Biochemist: A tryptophan on a strand stands out at this site on the DUF5348 domain-containing protein from Bacillales. Facing it is a 94-residue minibinder.

The target is: MSRGILVFDQSEQEWRAWIGQEAYYIVQGDTFELRVQNRYFRAFLEKDWEWFVTLNYEVVFTLHPQEVYKIRINKQHHMKVGTPF

The starting binder is: NSKERKITKKEFERFARAVIKKAGGEGMLPYDLKKFLETKDPKSGAGMFFNQLVNMGIASNFSEEEAKKIVEEEMKAYVEEHKEEAEEEERLLQ

Co-folded model of the target and the binder:
Amino acid sequence: MSRGILVFDQSEQEWRAWIGQEAYYIVQGDTFELRVQNRYFRAFLEKDWEWFVTLNYEVVFTLHPQEVYKIRINKQHHMKVGTPF
Amino acid sequence: NSKERKITKKEFERFARAVIKKAGGEGMLPYDLKKFLETKDPKSGAGMFFNQLVNMGIASNFSEEEAKKIVEEEMKAYVEEHKEEAEEEERLLQ
């Protein structure tokens, strides 16, 4: 897994993982690892009224678009940003 | 007819600073940011990163011009803080 940050893109209304200079889409239904207090937890991303992840299949953790988070992703499971479709 | 900023200028500056600092700890090298500040290449990884931060300001009802200025100044501050690293990286690539 690759270490990076999770940053909300306000123009597209979606989360992006930044791994060095590469960006990857992180969409609803995706899993990744979220760092909380020096530990990484498996995180499942959803949106209802607010964005949230379910940590380790048990705990709901609200994601705030104004915050930046440390994460780990498997790059093979996500689309790289910058390729037109 | 009136628009309200969703965050203050100080709050946006703090957001940009925090994101840049965290990206730097996760492989967005000071040299990469320095190179973007010199070339302004929007297709570079650092250029796309810059635009994502600017879009946060625009969405918060900052003008595009003001949002760009704020993010650029925060990137310049980060590069200056890490200037020795950026200079070493440039030397190794030459």
């Amino acid at each position: 897994m690759s270490r990076g940050i999770l940053v909300f893109d306000q123009s597209e209304q979606e989360w992006r993982a930044w791994i060095g200079q590469e960006a990857y889409y992180i969409v609803q239904g995706d899993t990744f690892e979220l760092r909380v207090q020096n530990r990484y937890f498996r995180a499942f991303l959803e949106k209802d009224w607010e964005w949230f992840v379910t940590l380790n299949y048990e705990v709901v953790f609200t994601l705030h678009p104004q915050e930046v988070y440390k994460i780990r992703i498997n790059k093979q499971h996500h689309m790289k940003v910058g390729t037109p479709f | 007819n009136s628009k309200e900023r969703k965050i203050t200028k100080k709050e946006f500056e703090r957001f940009a600073r925090a994101v840049i600092k965290k990206a730097g700890g996760e492989g967005m090298l000071p040299y990469d940011l320095k190179k973007f500040l010199e070339t302004k290449d929007p297709k570079s990884g650092a250029g796309m990163f810059f635009n994502q931060l600017v879009n946060m300001g625009i969405a918060s009802n900052f003008s595009e011009e003001e949002a760009k200025k704020i993010v650029e100044e925060e990137m310049k501050a980060y590069v200056e803080e890490h200037k020795e690293e950026a200079e070493e990286e440039e030397r190794l690539l030459q």

Structural biologist: That is the target's Trp18. Every structure and effect here is computed by a prediction model, with no binding measured. Each design is compared with the parent, the best so far.

Biochemist: How's binding affected by A59N?

Structural biologist: Negatively, in the prediction. Ala59, in binder helix 3, rests against target Gln10. With asparagine there is no reliable pose, so perhaps a larger, polar group fits poorly.

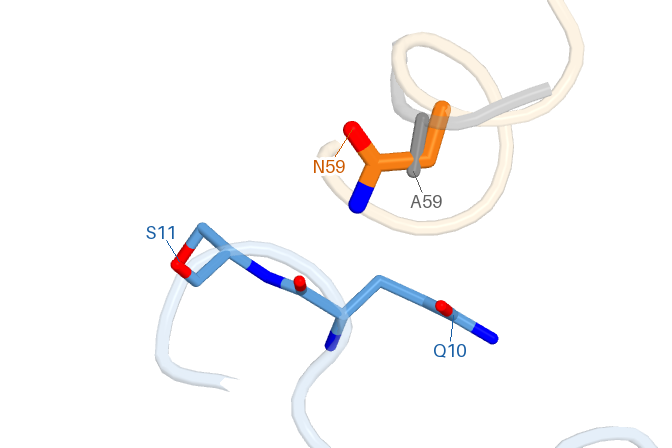
A59N near target Gln10 and Ser11, with the old side chain gray, the new one orange and target residues blue. In every panel, a dashed line is a polar contact in that particular model; the description keeps to bonds found in a majority of the models.

Biochemist: How would binding shift if the binder took on D32E?

Structural biologist: It is predicted to weaken sharply. Asp32, in binder helix 2, touches and hydrogen-bonds to target Gln21. Glutamate keeps the charge and adds a carbon, but this complex is too uncertain to explain the loss.

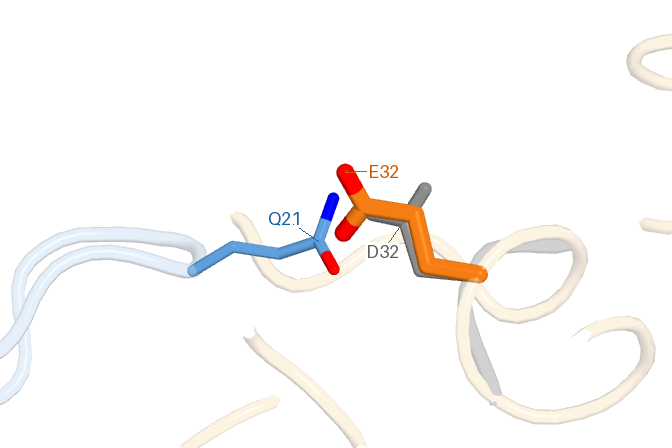
D32E overlaid on the parent's pose, beside target Gln21.

Biochemist: Would dropping A46Y from the panel mean missing a better binder?

Structural biologist: No, predicted binding declines steeply. Binder Ala46, in helix 3, hydrogen-bonds through its backbone to target Gln21. The variant cannot be placed confidently; such a close approach may leave no room for a ring.

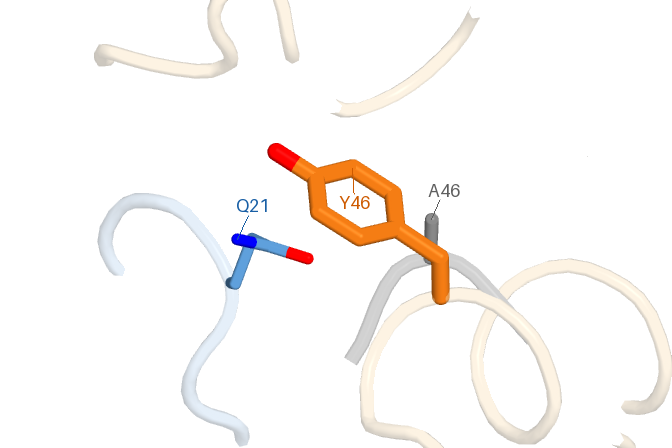
A46Y overlaid on the parent's pose, beside target Gln21.

Biochemist: What does M28Y do to binding?

Structural biologist: It greatly weakens it in the model. Met28, in a binder loop, lies against target Trp18 and Gln21. Tyrosine gives no dependable pose, possibly because its rigid ring cannot settle where an aliphatic chain does.

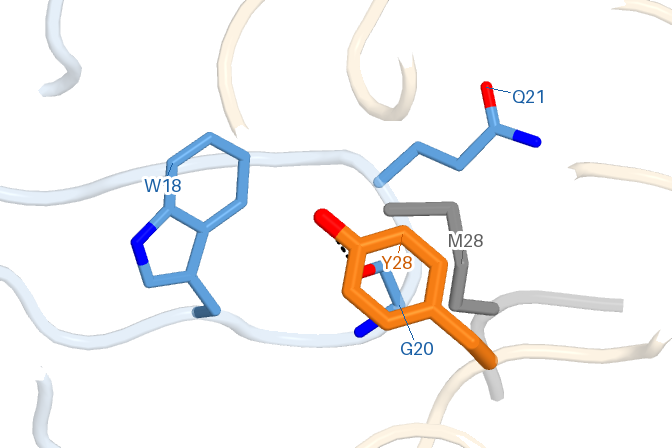
M28Y with target Trp18, Gly20 and Gln21.

Biochemist: How would binding shift with F49V?

Structural biologist: A large drop is expected. Binder Phe49, in helix 3, packs against target Trp18. Valine leaves the docking uncertain. It is short and branched at the beta carbon, which may suit neither the tryptophan nor the helix.

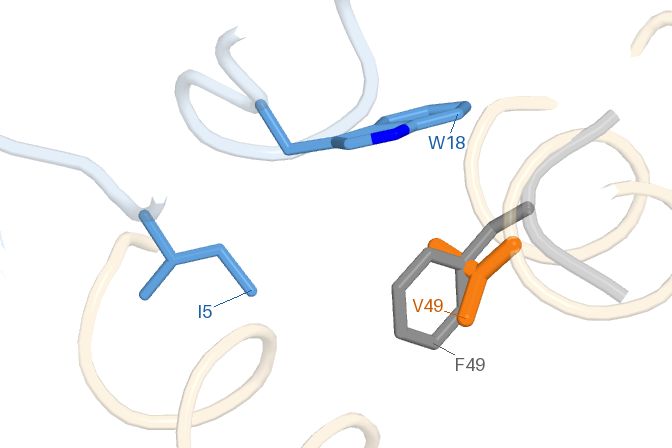
F49V overlaid on the parent's pose, with target Ile5 and Trp18.

Biochemist: If I drop Q52N, do I miss a better binder?

Structural biologist: No, computed binding is far worse. From helix 3, binder Gln52 hydrogen-bonds to the target's Val7 backbone and Trp18, and touches Val7 and Asp9. Asparagine yields no trustworthy pose; one carbon shorter, its amide probably cannot reach both partners.

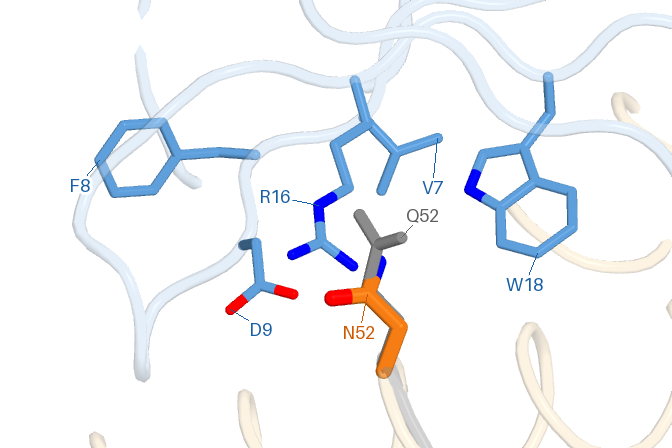
Q52N overlaid on the parent's pose, with target Val7, Asp9 and Trp18.

Biochemist: How's binding affected by K22A?

Structural biologist: Very positively, by prediction, and this becomes the parent. In binder helix 1, Lys22 lies against target Val68 and Lys70. Alanine keeps Val68 and picks up target Ile5, although binder Glu26 stops packing against target Arg3. Removing a long, positive side chain beside a target lysine plausibly relieves crowding or repulsion.

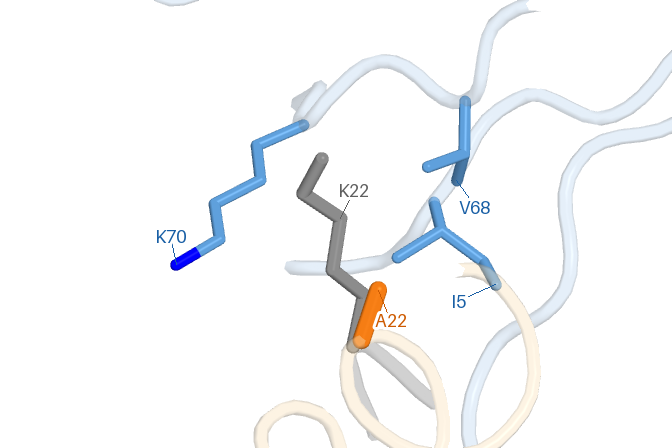
K22A with target Ile5, Val68 and Lys70.

Biochemist: How would binding shift on adding I7M?

Structural biologist: It is expected to strengthen, so the substitution is carried forward. Binder Ile7, in a loop, only grazes target Gln66, whereas methionine packs against it, perhaps through its longer reach. Binder Glu4 gains a hydrogen bond to target Gln10, and binder Arg5 a backbone one to Gln66. In exchange, binder Ala22, Glu26 and Gln52 lose contacts with target Ile5, Gly20 and Val7, respectively.

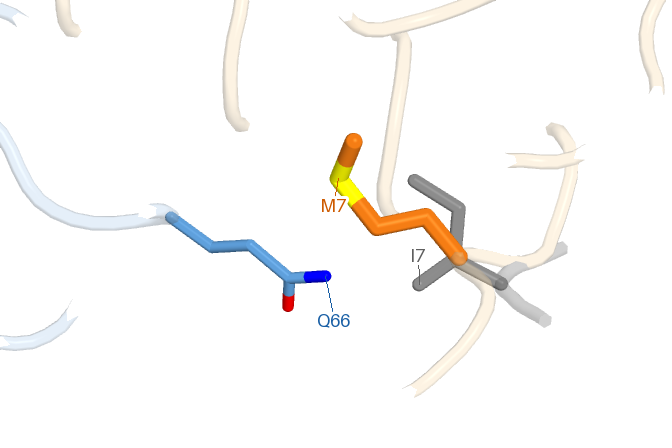
I7M beside target Gln66.

Biochemist: Would leaving out D32M cost me a better binder?

Structural biologist: No, modelled binding falls a long way. Methionine cannot replace binder Asp32's hydrogen bond to target Gln21, and no reliable pose emerges. A long hydrophobic chain may be unwelcome beside that amide.

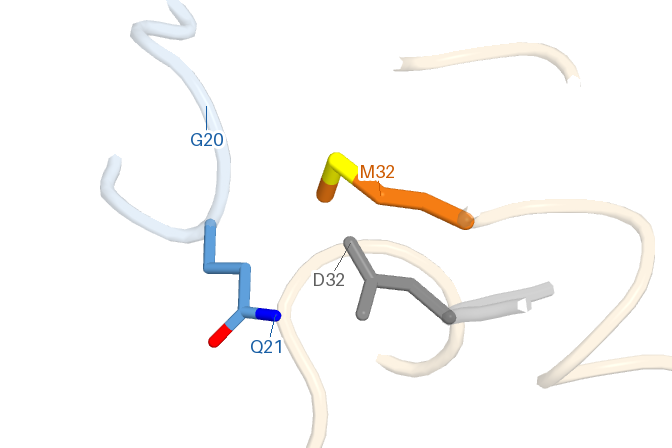
D32M with target Gly20 and Gln21.

Biochemist: How does E26I affect binding?

Structural biologist: Very negatively, the model says. Binder Glu26, in helix 1, touches target Gly4 and Ile5. Isoleucine keeps both, adds Trp18 and restores a backbone hydrogen bond to target Gly20. Those contacts don't explain the loss, though removing negative charge near target Arg3 might.

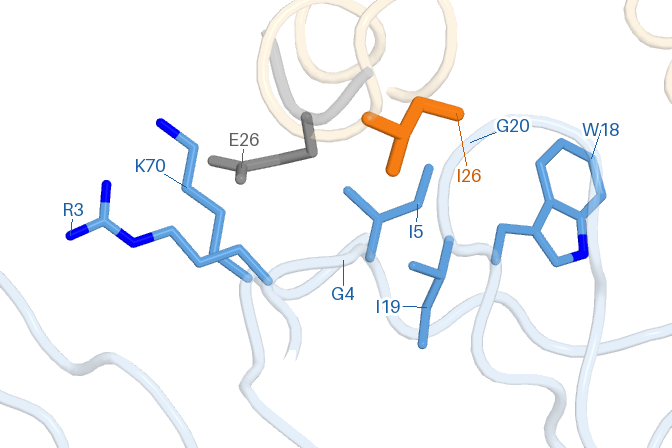
E26I with target Arg3, Gly4, Ile5, Trp18 and Gly20.

Biochemist: Would binding shift if the binder took on F49M?

Structural biologist: No real shift is predicted, so the parent stays. Methionine contacts target Trp18 as phenylalanine does, suggesting that a flexible hydrophobic chain can stand in for the ring. Nearby hydrogen bonds trade off: binder Glu26 regains target Gly20, while binder Glu4 and Ala46 lose theirs.

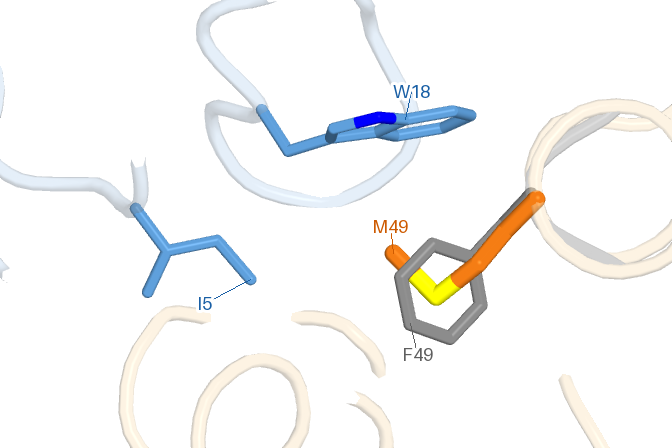
F49M with target Ile5 and Trp18.

Biochemist: Would dropping G25E mean missing a better binder?

Structural biologist: Yes, keep it; predicted binding improves, making this the parent. Binder Gly25, in helix 1, has no consistent target contact. Glutamate makes a backbone hydrogen bond to target Arg3 and lies along target Lys70, forming a salt bridge. Binder Glu26 also gains salt bridges to target Arg35 and Lys70. That charge pairing seems to outweigh binder Glu4 losing target Gln10, and binder Met28 leaving Trp18 and Gln21.

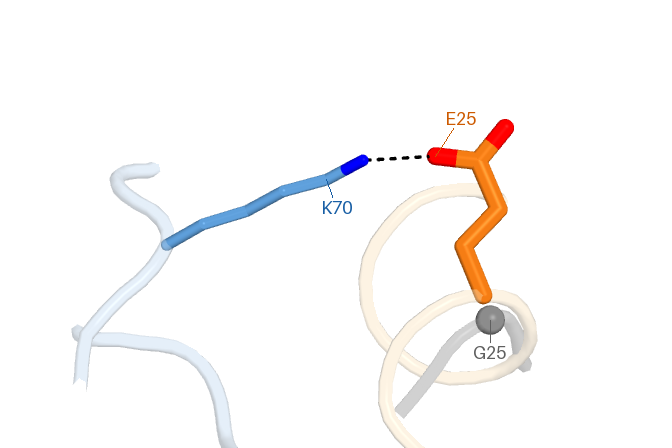
G25E beside target Lys70.

Biochemist: How's binding affected by D32G?

Structural biologist: It isn't, really, in the prediction. Glycine gives up binder Asp32's hydrogen bond and scarcely reaches target Gln21. Binder Ala46 also loses its bond to Gln21, while binder Met28 returns to target Trp18. This parent apparently manages without those bonds.

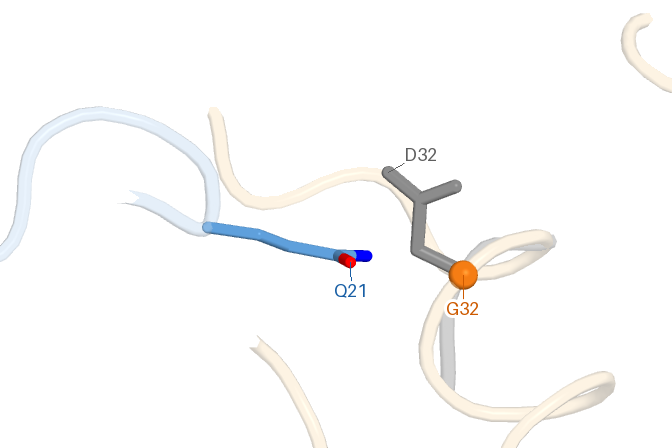
D32G beside target Gln21.

Biochemist: How would binding shift with L53I?

Structural biologist: It is expected to hold steady. Binder Leu53, in helix 3, just brushes target Val7, and isoleucine makes no lasting contact, so there is seemingly little to lose. Binder Gln52 resumes packing against Val7.

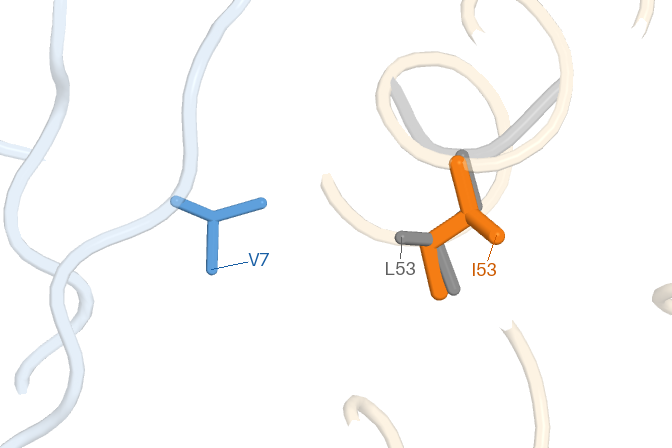
L53I near target Val7.

Biochemist: If I skip N1K, do I miss a better binder?

Structural biologist: No, computed binding is about the same. The binder's first residue sits in a loop, and neither asparagine nor lysine keeps hold of the target.

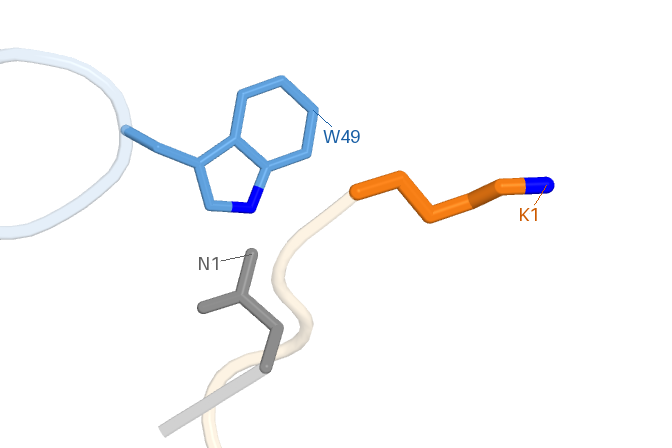
N1K with the parent overlaid on the new pose, showing target Trp49.

Biochemist: What does M28L do to binding?

Structural biologist: Very little, as modelled. Binder Met28 now rests against target Gly20; leucine keeps that contact and adds Gln21. Either medium-sized hydrophobic chain appears to fit this loop.

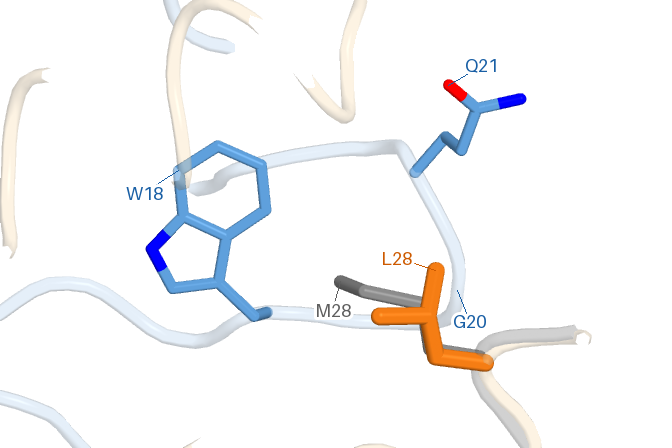
M28L with target Trp18, Gly20 and Gln21.

Biochemist: How would binding shift if the present parent took on D32E?

Structural biologist: The prediction hardly moves. Glutamate preserves aspartate's packing and hydrogen bond with target Gln21. The same substitution fares far worse in the starting binder, so tolerance seems to depend on the rest of the interface, though no single retained substitution can be credited.

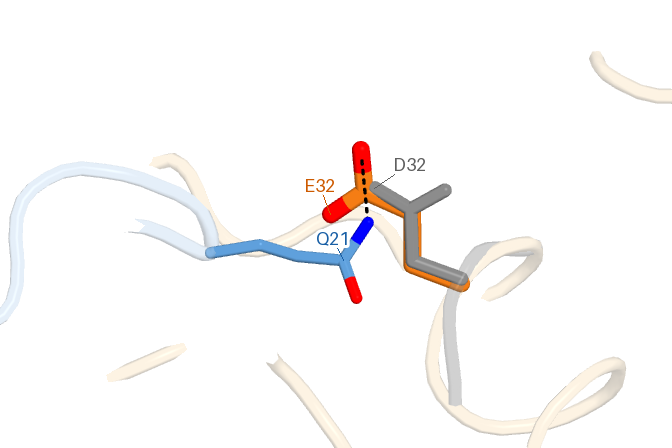
D32E beside target Gln21.

Biochemist: Would omitting L53M lose me a better binder?

Structural biologist: No, expected binding is similar. Methionine lacks even leucine's faint touch on target Val7. Binder Phe49 gains contact with target Ile5, to no evident benefit.

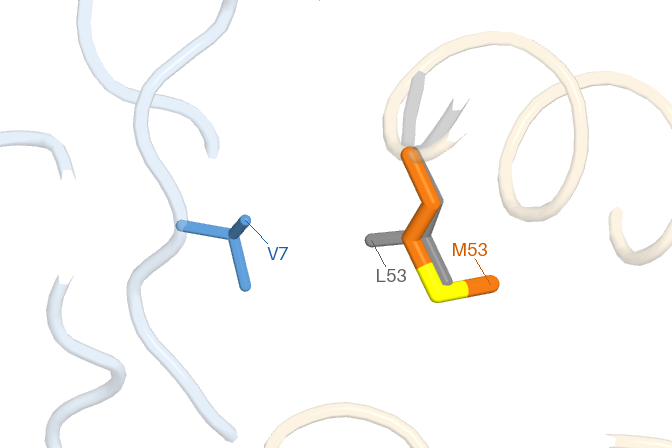
L53M near target Val7.

Biochemist: How's binding affected by F49I?

Structural biologist: Negatively, by a large predicted margin. Isoleucine still meets target Trp18, and although binder Met28 leaves target Gly20, other contacts form, so contacts alone don't explain it. Since valine also fares badly and methionine is tolerated, I suspect beta branching, which can strain a helix and alter packing.

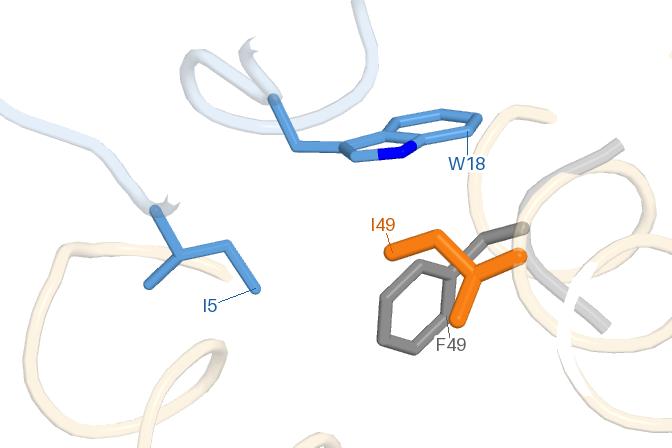
F49I with target Ile5 and Trp18.

Biochemist: Which design comes out best overall?

Structural biologist: The one combining K22A, I7M and G25E. It has a confidently modelled interface and is predicted to bind far better than the start.

Its sequence is: NSKERKMTKKEFERFARAVIKAAGEEGMLPYDLKKFLETKDPKSGAGMFFNQLVNMGIASNFSEEEAKKIVEEEMKAYVEEHKEEAEEEERLLQ

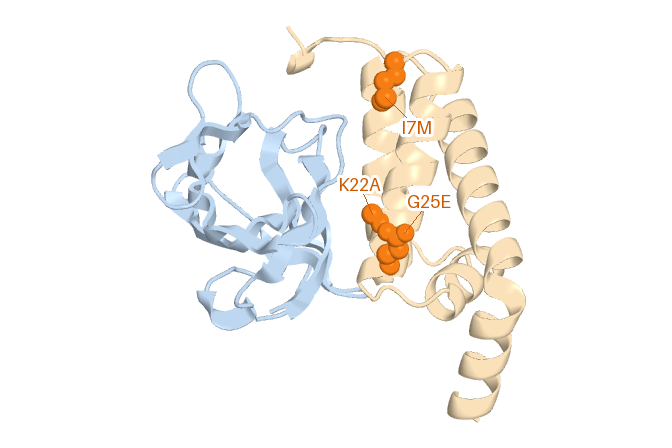
The final complex, with the target pale blue, the binder pale orange and side chains that differ from the start as orange spheres.

Biochemist: So what does this target want from a binder?

Structural biologist: Along binder helix 1, the predictions favor a small residue at 22 against target Val68, and glutamates at 25 and 26 facing the target's basic Arg3, Arg35 and Lys70. They also favor methionine at binder position 7, joining Phe15 against target Gln66.

In binder helix 3, they favor phenylalanine or methionine at 49 against target Trp18, glutamine at 52 to bridge that tryptophan and the target backbone, and alanines at 46 and 59. Binder position 28 accepts methionine or leucine, while 1 and 53 tolerate the substitutions tried. Aspartate is the safest choice at 32, although the best design also accepts glycine or glutamate.

In the binder, the predictions argue against lysine at 22, isoleucine at 26, methionine at 32, tyrosine at 28 or 46, beta branching at 49, and asparagine at 52 or 59.